Changes to a minibinder against a Eubacterium DUF4237 protein

The target is a DUF4237 domain-containing protein from Eubacterium, possibly just one domain of it: MFKEGKSFDEVKKIVESGRYTIGTDELVVRDSKFLDADGNIDWEKWAPNGGRVPGTIKENQTISSGTIMDRYGSQWGKYTSPVGVPYEQRALPYIENLNAYHKYEVLKPINNVTISEIAPAFEQVGGGIQFELPYNIKKLKELGYIKEIK

The starting design is a minibinder of 79 residues: MEVKYKQKSPNLFLLEIREGKITRRFSLRVREQGPGLEPVVEIIIKNPEEAPEMSEEEIRQTVLAGLEEAIAQIRAENQ

Folding the sequences together gives this model.
């Protein structure tokens, strides 16, 4: 018996709204134990407090123009790191997938950023730095704050 | 157009869309994006080398048509 909250109708609505990615290469979770009963990543169990190390959280920070930051994930997310943070320090549940890797240059200052150290999670060491941006990547690109670079 | 569908898990949906001799297989996974963000569908083309390439808009339209057909079949089966 499937849950009532996810249906073909709901999938269709999301795709119609433009909230999708297209690829040939699926993100693969490293271990099924990271999933809840619905098959979702159990972020609350494995990466509590938004994955942040308590005591390292700095709110209302500004990322200056010229900063290079990167992300393993789609433009619909809002989390990046300073460029080059090793994959295992990001404490992500997925097998590393370079097709999901994106690099961005900051073109004008981004305010209202939360910066923290990344806690160990999903059996990864953590220890990197994360930038929690005020908007997702797509919005920041549309507003001229960032551009994707090679 | 012939459409086969399956919901493999609460957040994973499969479509097989056949048009003439061309078969296209998609997986559609609903992915949460974090606090305060709307979910997103990850569309994966499962058989990219077995069918002619499509533009992103063509993929979008094909997937939407397949979803619409799957919904119609589900509704007919529930009567």
């Amino acid at each position: 018996m499937f849950k009532e909250g996810k249906s073909f109708d709901e999938v269709k609505k999301i795709v119609e709204s433009g909230r999708y990615t297209i690829g040939t290469d699926e993100l693969v979770v490293r271990d099924s134990k990271f999933l809840d009963a619905d098959g979702n990543i159990d972020w609350e169990k494995w990466a509590p407090n938004g994955g942040r190390v308590p005591g390292t959280i700095k709110e209302n920070q500004t990322i200056s123009s010229g900063t290079i930051m990167d992300r393993y994930g789609s433009q619909w997310g809002k989390y990046t790191s300073p460029v080059g943070v090793p994959y295992e320090q990001r404490a992500l549940p997925y097998i590393e997938n370079l097709n999901a890797y994106h690099k961005y240059e900051v073109l004008k200052p981004i305010n209202n950023v939360t910066i923290s150290e990344i806690a160990p999670a999903f059996e990864q060491v953590g220890g990197g730095i994360q930038f929690e941006l005020p908007y997702n990547i797509k919005k920041l690109k549309e507003l001229g704050y960032i551009k994707e670079i090679k | 157009m012939e459409v086969k569908y399956k919901q493999k898990s609460p957040n994973l949906f499969l479509l097989e869309i056949r048009e003439g001799k061309i078969t296209r297989r998609f997986s559609l996974r609903v992915r949460e994006q974090g606090p305060g963000l709307e979910p997103v569908v990850e569309i994966i083309i499962k058989n990219p080398e077995e069918a002619p390439e499509m533009s992103e808009e063509e993929i979008r339209q094909t997937v939407l048509a397949g979803l619409e057909e799957a919904i119609a079949q589900i509704r007919a089966e529930n009567q």

The complexes here are models, and every binding outcome is predicted from them, not measured. The binder's fourth strand pairs with the target's backbone from Arg19 to Gly23. Its helix lies against the target helix bearing Phe8, Val11 and Val15, while its loops reach the target's Asp38, Asn40, Trp76 and Lys78. Each trial is made on, and compared with, the best design so far, called the parent sequence.

Trial 1 makes L37I and E42Q. The binder's Leu37, in a loop, rests on the target's Lys78, and Glu42, in the fourth strand, hydrogen-bonds to the backbone of the target's Leu27. The pair leaves it a weaker binder in the prediction. Ile37 still meets Lys78, but Gln42 only grazes the target. The lost hydrogen bond is a plausible cause, though the changes are not separated.

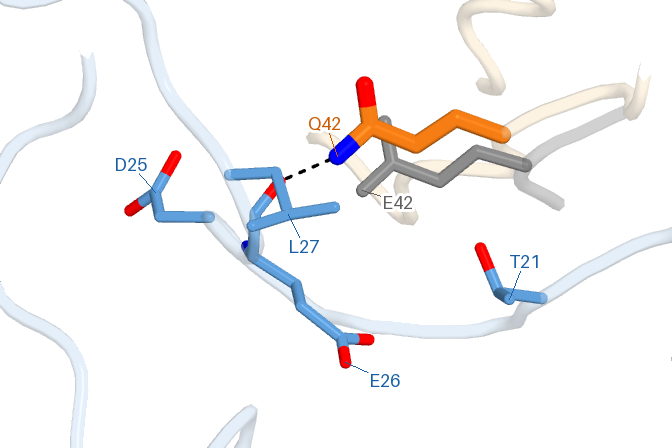
E42Q near the target's Thr21, Asp25, Glu26 and Leu27, with the old side chain gray, the new one orange and target residues blue. The close-ups each come from a single predicted structure, whose polar contacts are dashed; some don't hold up in repeat predictions, and the text doesn't count them.

Trial 2 combines E42Y with I43Y. Next to Glu42, the binder's Ile43 lies on the target's Tyr20 and Ile22 and pairs with its backbone. This variant is predicted to bind less strongly. Tyr43 keeps the pairing, and Tyr42 hydrogen-bonds to the target's Ser74 instead of Leu27. The binder's Leu28 and Val41 come away from the target's Val11, suggesting that the two rings disturb the fit.

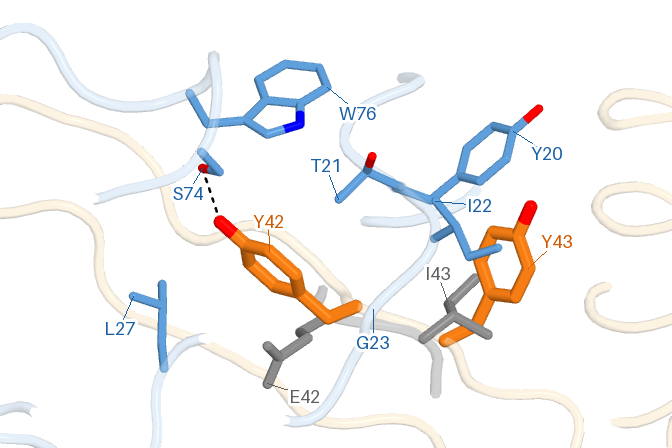
E42Y and I43Y among the target's Tyr20, Thr21, Ile22, Ser74 and Trp76.

Trial 3 is E42R, reversing the charge of the residue that bonds to the target's Leu27. Were the binder to take it on, the expected result would be a loss of binding. Arg42 forms a salt bridge with the target's Asp25, but neither it nor the binder's Arg31 now bonds to Leu27. Matching the nearby acidic charge apparently does not make up for those backbone bonds.

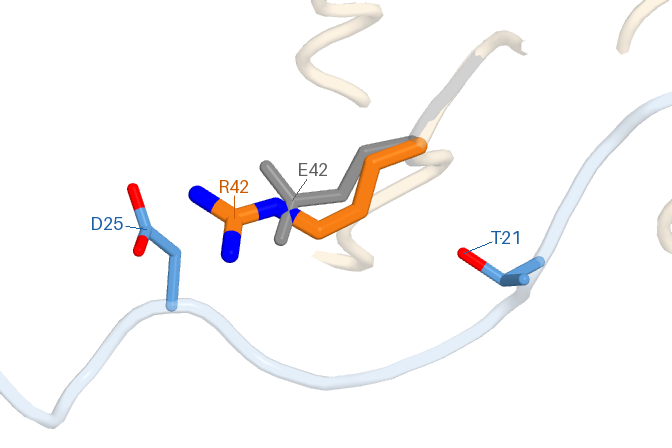
E42R near the target's Thr21 and Asp25, with the old binder laid onto the new pose.

Trial 4, E42D, shortens the same side chain and keeps its charge. It leaves the binder with weaker predicted binding. Asp42 hydrogen-bonds to the target's Thr21, and both bonds to Leu27 are again missing. The position seems to need glutamate's reach as well as its carboxylate, a good acceptor for a backbone NH.

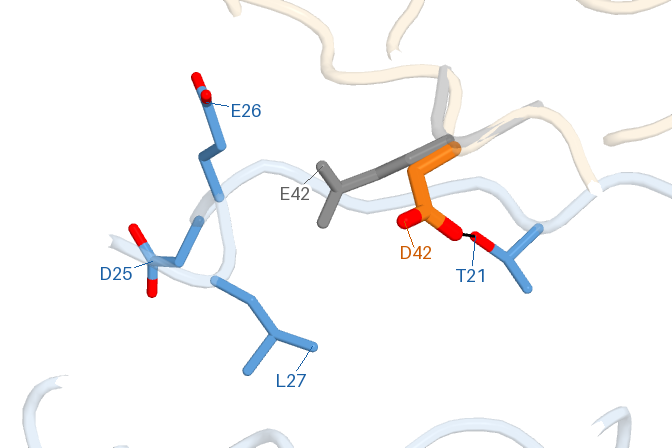
E42D near the target's Thr21, Asp25, Glu26 and Leu27.

Trial 5 is I43F, at the strand residue lying on the target's Tyr20 and Ile22. The I43F variant probably binds less strongly, according to the model. Phe43 keeps those contacts and adds the target's Val15, but the binder's Glu42 loses Leu27, Leu28 loses Val11 and Ile44 loses Thr24. As with tyrosine, a ring here seems to unseat its neighbours.

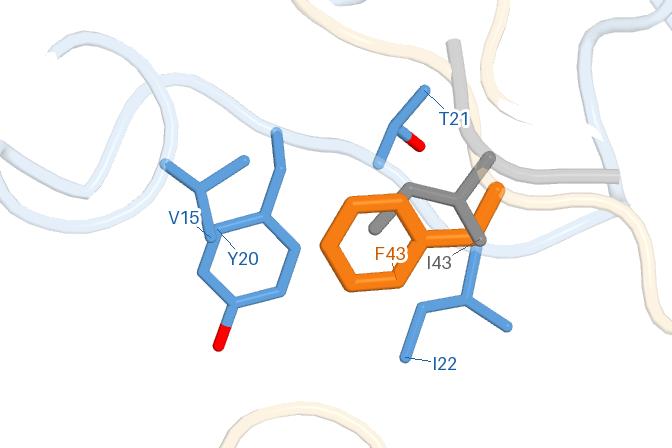
I43F beside the target's Val15, Tyr20, Thr21 and Ile22.

Trial 6 makes R31K and I71L. The binder's Arg31, in the third strand, bonds to the target's Leu27 backbone, and Ile71, in the helix, touches the target's Phe8, Asp9 and Lys12. With both changes, the computed result is a loss of binding. Lys31 gives up the bond and Leu71 loses Lys12. The binder's Glu42 also releases Leu27, and its Arg75 no longer bridges to Asp9. Both regions loosen, so either change could be responsible.

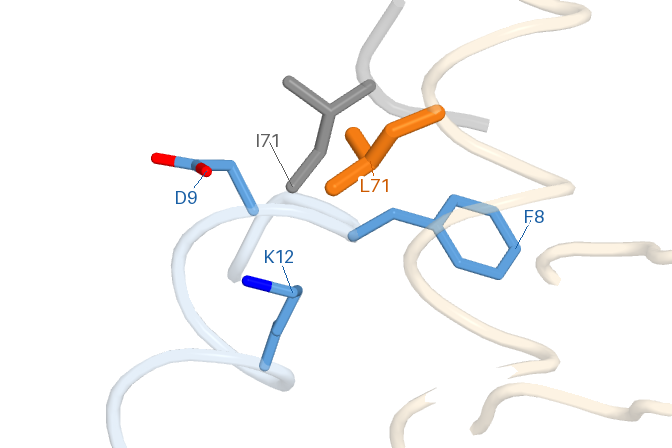
I71L against the target's Phe8, Asp9 and Lys12.

Trial 7, L28F, enlarges a third-strand residue that sits on the target's Val11. It leaves the binder about equally good in the prediction, and the parent sequence stays. Phe28 still sits on Val11. The binder's Ile43 gains the target's Val15 while its Ala70 loses Phe8, so the ring seems to fit without net benefit.

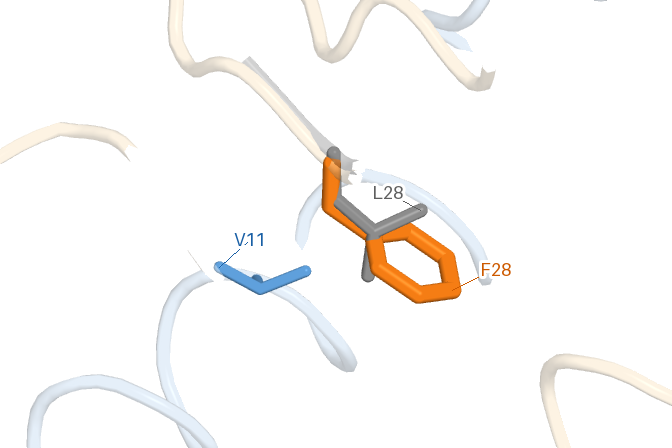
L28F beside the target's Val11.

Trial 8 pairs Q7Y with I44K. The binder's Gln7, in the first strand, hydrogen-bonds to the target's Lys6 backbone, and Ile44, in the fourth, lies along the target's Gly23 to Glu26. The variant is expected to bind less strongly. Tyr7 trades the bond for contact with Phe8, and Lys44 hardly meets the target despite the acidic residues nearby. The binder's Asn11 and Arg31 lose hydrogen bonds too. Lost packing and lost bonds may both contribute.

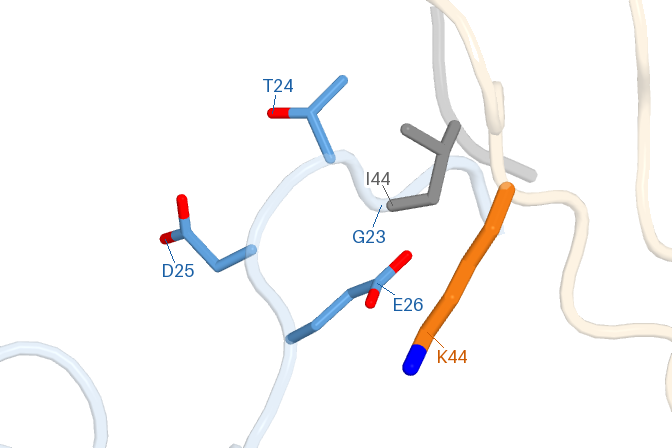
I44K near the target's Gly23, Thr24, Asp25 and Glu26.

Trial 9 makes V40F and I45D, toward opposite ends of the fourth strand. The binder's Val40 touches the target's Arg19, Tyr20 and Trp76, while Ile45 pairs with the Gly23 backbone. Were the binder to take on both, the predicted result would be an improvement in binding, and this becomes the parent sequence. Phe40 spans the target's Arg19, Thr21, Ser74 and Trp76, and Asp45 keeps the pairing. The binder's Gln33 gains hydrogen bonds to the backbone of Trp76 and Gly77. The ring may fill this site better and settle the nearby loop, but neither change is tested alone.

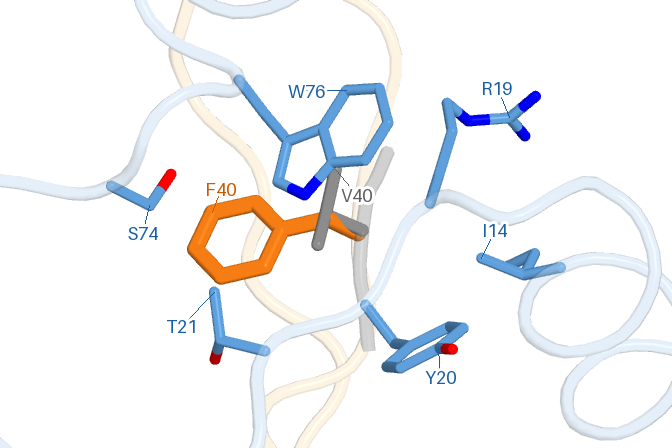
V40F among the target's Arg19, Tyr20, Thr21, Ser74 and Trp76.

Trial 10, Q33I, replaces the loop glutamine that lies on the target's Trp76 and bonds to the backbone there and at Gly77. It leaves the binder much weaker in the model. Ile33 still touches Trp76, but a hydrocarbon side chain cannot form hydrogen bonds, which likely explains the drop.

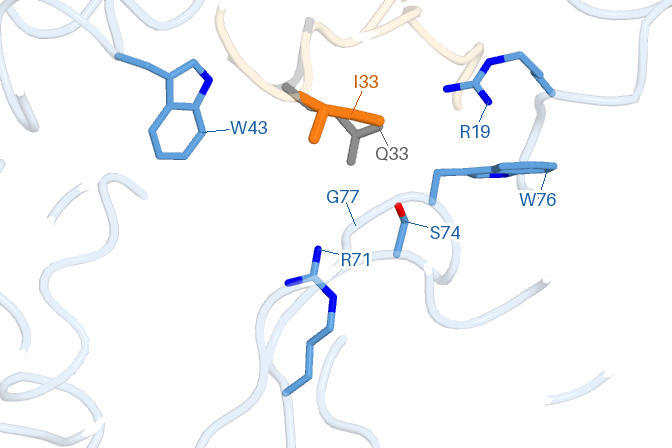
Q33I near the target's Trp76 and Gly77.

Trial 11 combines P10Q and E42L. The binder's Pro10, in a loop, touches the target's Asp38 and shares a backbone bond with Lys6. Glu42 still bonds to the target's Leu27, although it lies close to the like-charged Glu26. The variant is predicted to bind far less strongly. Gln10 keeps the old contacts and adds the target's Glu4 and Gly5. Leu42 removes the charge conflict but also the Leu27 bond, and the binder's Asp45 unpairs from Gly23. This fits the other changes at 42, though losing proline's rigidity may also matter.

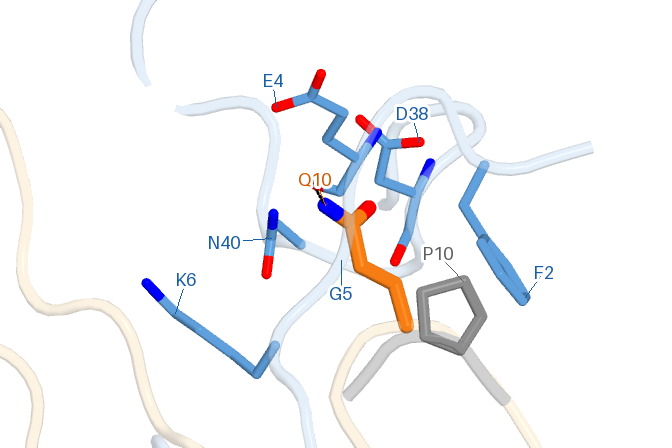
P10Q near the target's Glu4, Gly5, Lys6 and Asp38.

Trial 12 is R31E, reversing the charge of the binder's other link to the target's Leu27 backbone. Were the binder to adopt it, the expected result would be a large loss of binding. Glu31 finds no lasting contact, and the binder's Glu42 lets go of Leu27, as it does in the Lys31 variant. Arg31 may both donate a hydrogen bond and hold Glu42 in place.

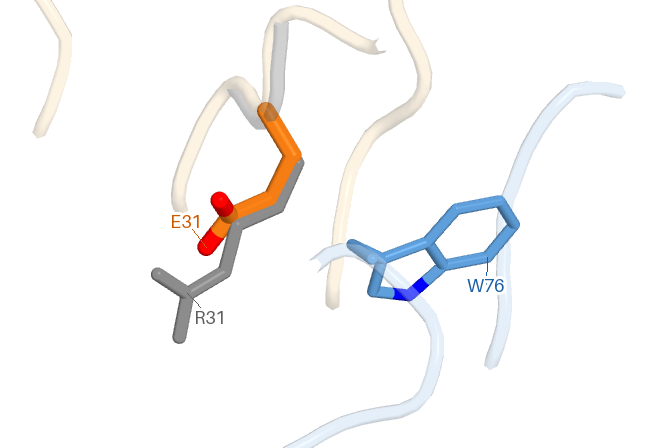
R31E near the target's Trp76, with the old binder laid onto the new pose.

Trial 13 makes L37V and R75K. The binder's Leu37 rests on the target's Lys78, and Arg75, in the helix, forms a salt bridge with the target's Asp9. Together they leave it a much weaker binder by prediction. Val37 only brushes the target, and Lys75 has no stable partner. Both replacements are shorter and may simply fail to reach, but their shares of the loss are unknown.

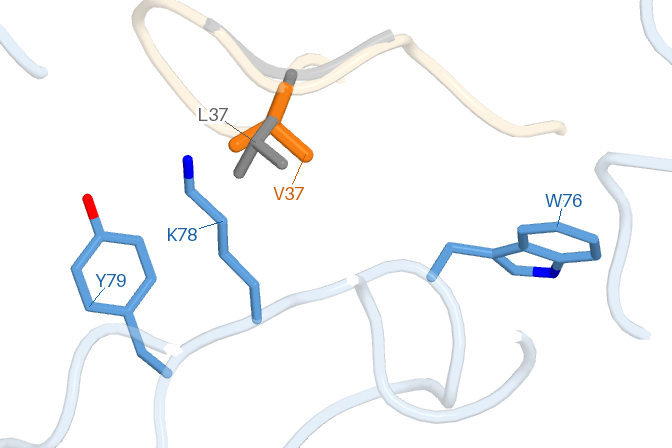
L37V near the target's Trp76, Lys78 and Tyr79.

Trial 14, R29H, changes the third-strand arginine that forms a salt bridge with the target's Glu26. The R29H variant probably binds much less strongly, going by the model. His29 scarcely reaches Glu26, and the binder's Glu42 loses contact with it too. Histidine is shorter and mostly neutral, so it likely cannot replace the bridge or offset the negative charges gathered here.

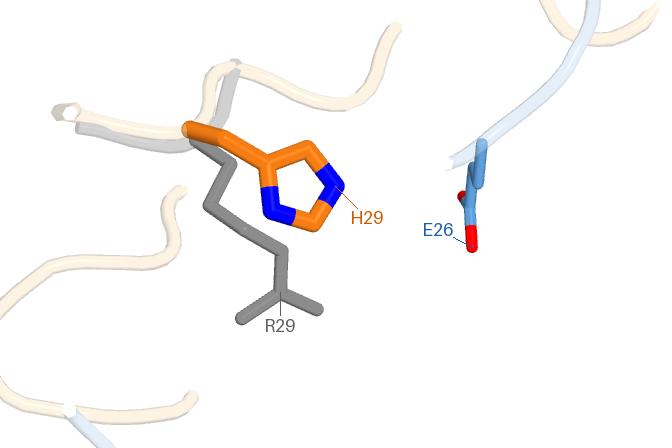
R29H beside the target's Glu26.

Trial 15 combines R31H with F40V. The binder's Arg31 bonds to the target's Leu27, and Phe40 covers the site between the target's Arg19 and Trp76. With both changes, the computed result is a large loss of binding. His31 lies against Trp76 without the Leu27 bond, and Val40 returns to its starting contacts, giving up Thr21 and Ser74. The binder's Asn11 also loses its bonds to the target's Gly39 and Asn40. Since replacing Arg31 alone is costly in trial 12, this does not establish what Phe40 is worth.

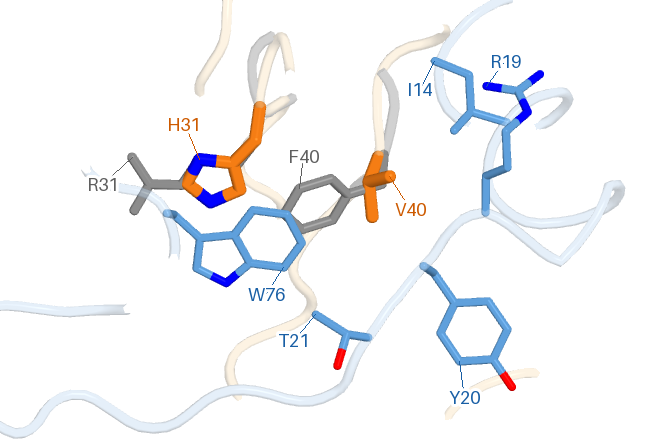
F40V and R31H near the target's Arg19, Tyr20, Thr21 and Trp76, with the old binder laid onto the new pose.

Trial 16 is D45K. The binder's Asp45 meets the target only through its backbone bond to Gly23. The change leaves it a stronger binder in the prediction and gives a new parent sequence. Lys45 keeps that bond and lays its side chain on the target's Ile22 and Thr24. The added packing probably helps, and a positive charge may suit the acidic stretch nearby, although no salt bridge appears.

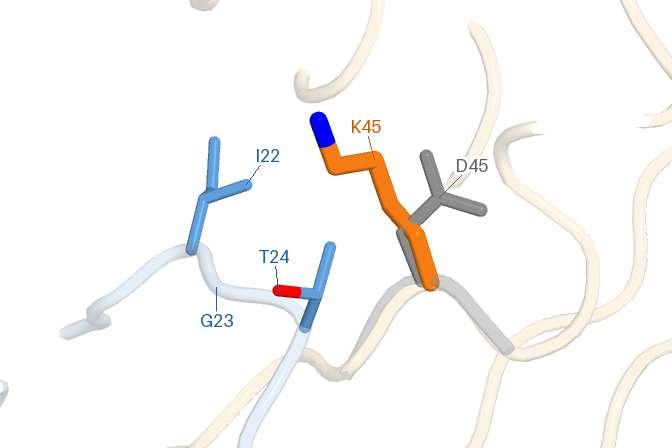
D45K beside the target's Ile22, Gly23 and Thr24.

Trial 17 makes Q7N and E38D, each shortening a side chain by one carbon. The binder's Gln7 bonds to the target's Lys6 backbone, and Glu38, in a loop, touches the target's Arg19. The variant is expected to bind far less strongly. Asp38 of the binder still touches Arg19, whereas Asn7 loses its hydrogen bond. Insufficient reach at 7 is a likely factor, though the contacts do not fully explain so large a drop.

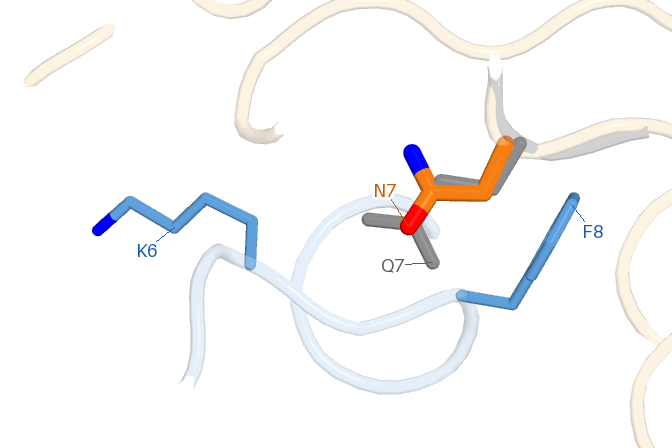
Q7N near the target's Lys6 and Phe8.

The best design comes from trial 16 and differs from the start by V40F and I45K. It is predicted to bind far better than the starting design, with a confidently modelled interface. Its sequence is: MEVKYKQKSPNLFLLEIREGKITRRFSLRVREQGPGLEPFVEIIKKNPEEAPEMSEEEIRQTVLAGLEEAIAQIRAENQ

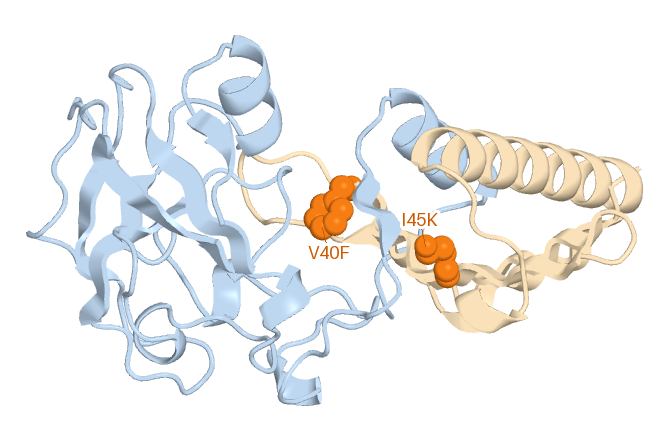
The final complex, with the target pale blue, the binder pale orange and the side chains that differ from the start as orange spheres.

The predictions favor a binder that pairs a strand with the target's Arg19 to Gly23 and covers Phe8, Val11 and Val15 with hydrophobic side chains. Along that strand they favor phenylalanine at 40, though its gain is never isolated, isoleucine over a ring at 43, and lysine over aspartate at 45. Binder position 28 accepts leucine or phenylalanine.

They also favor long polar side chains, several aimed at the target's backbone: Arg31 and Glu42 for Leu27, Gln33 for Trp76 and Gly77, and Arg29 for a salt bridge to Glu26. Paired changes give less certain support for keeping the binder's Gln7, Leu37, Ile44 and Arg75. The changes to avoid are those that shorten these side chains or give up a bond to the target's backbone, even when the replacement looks conservative or offers a better charge match.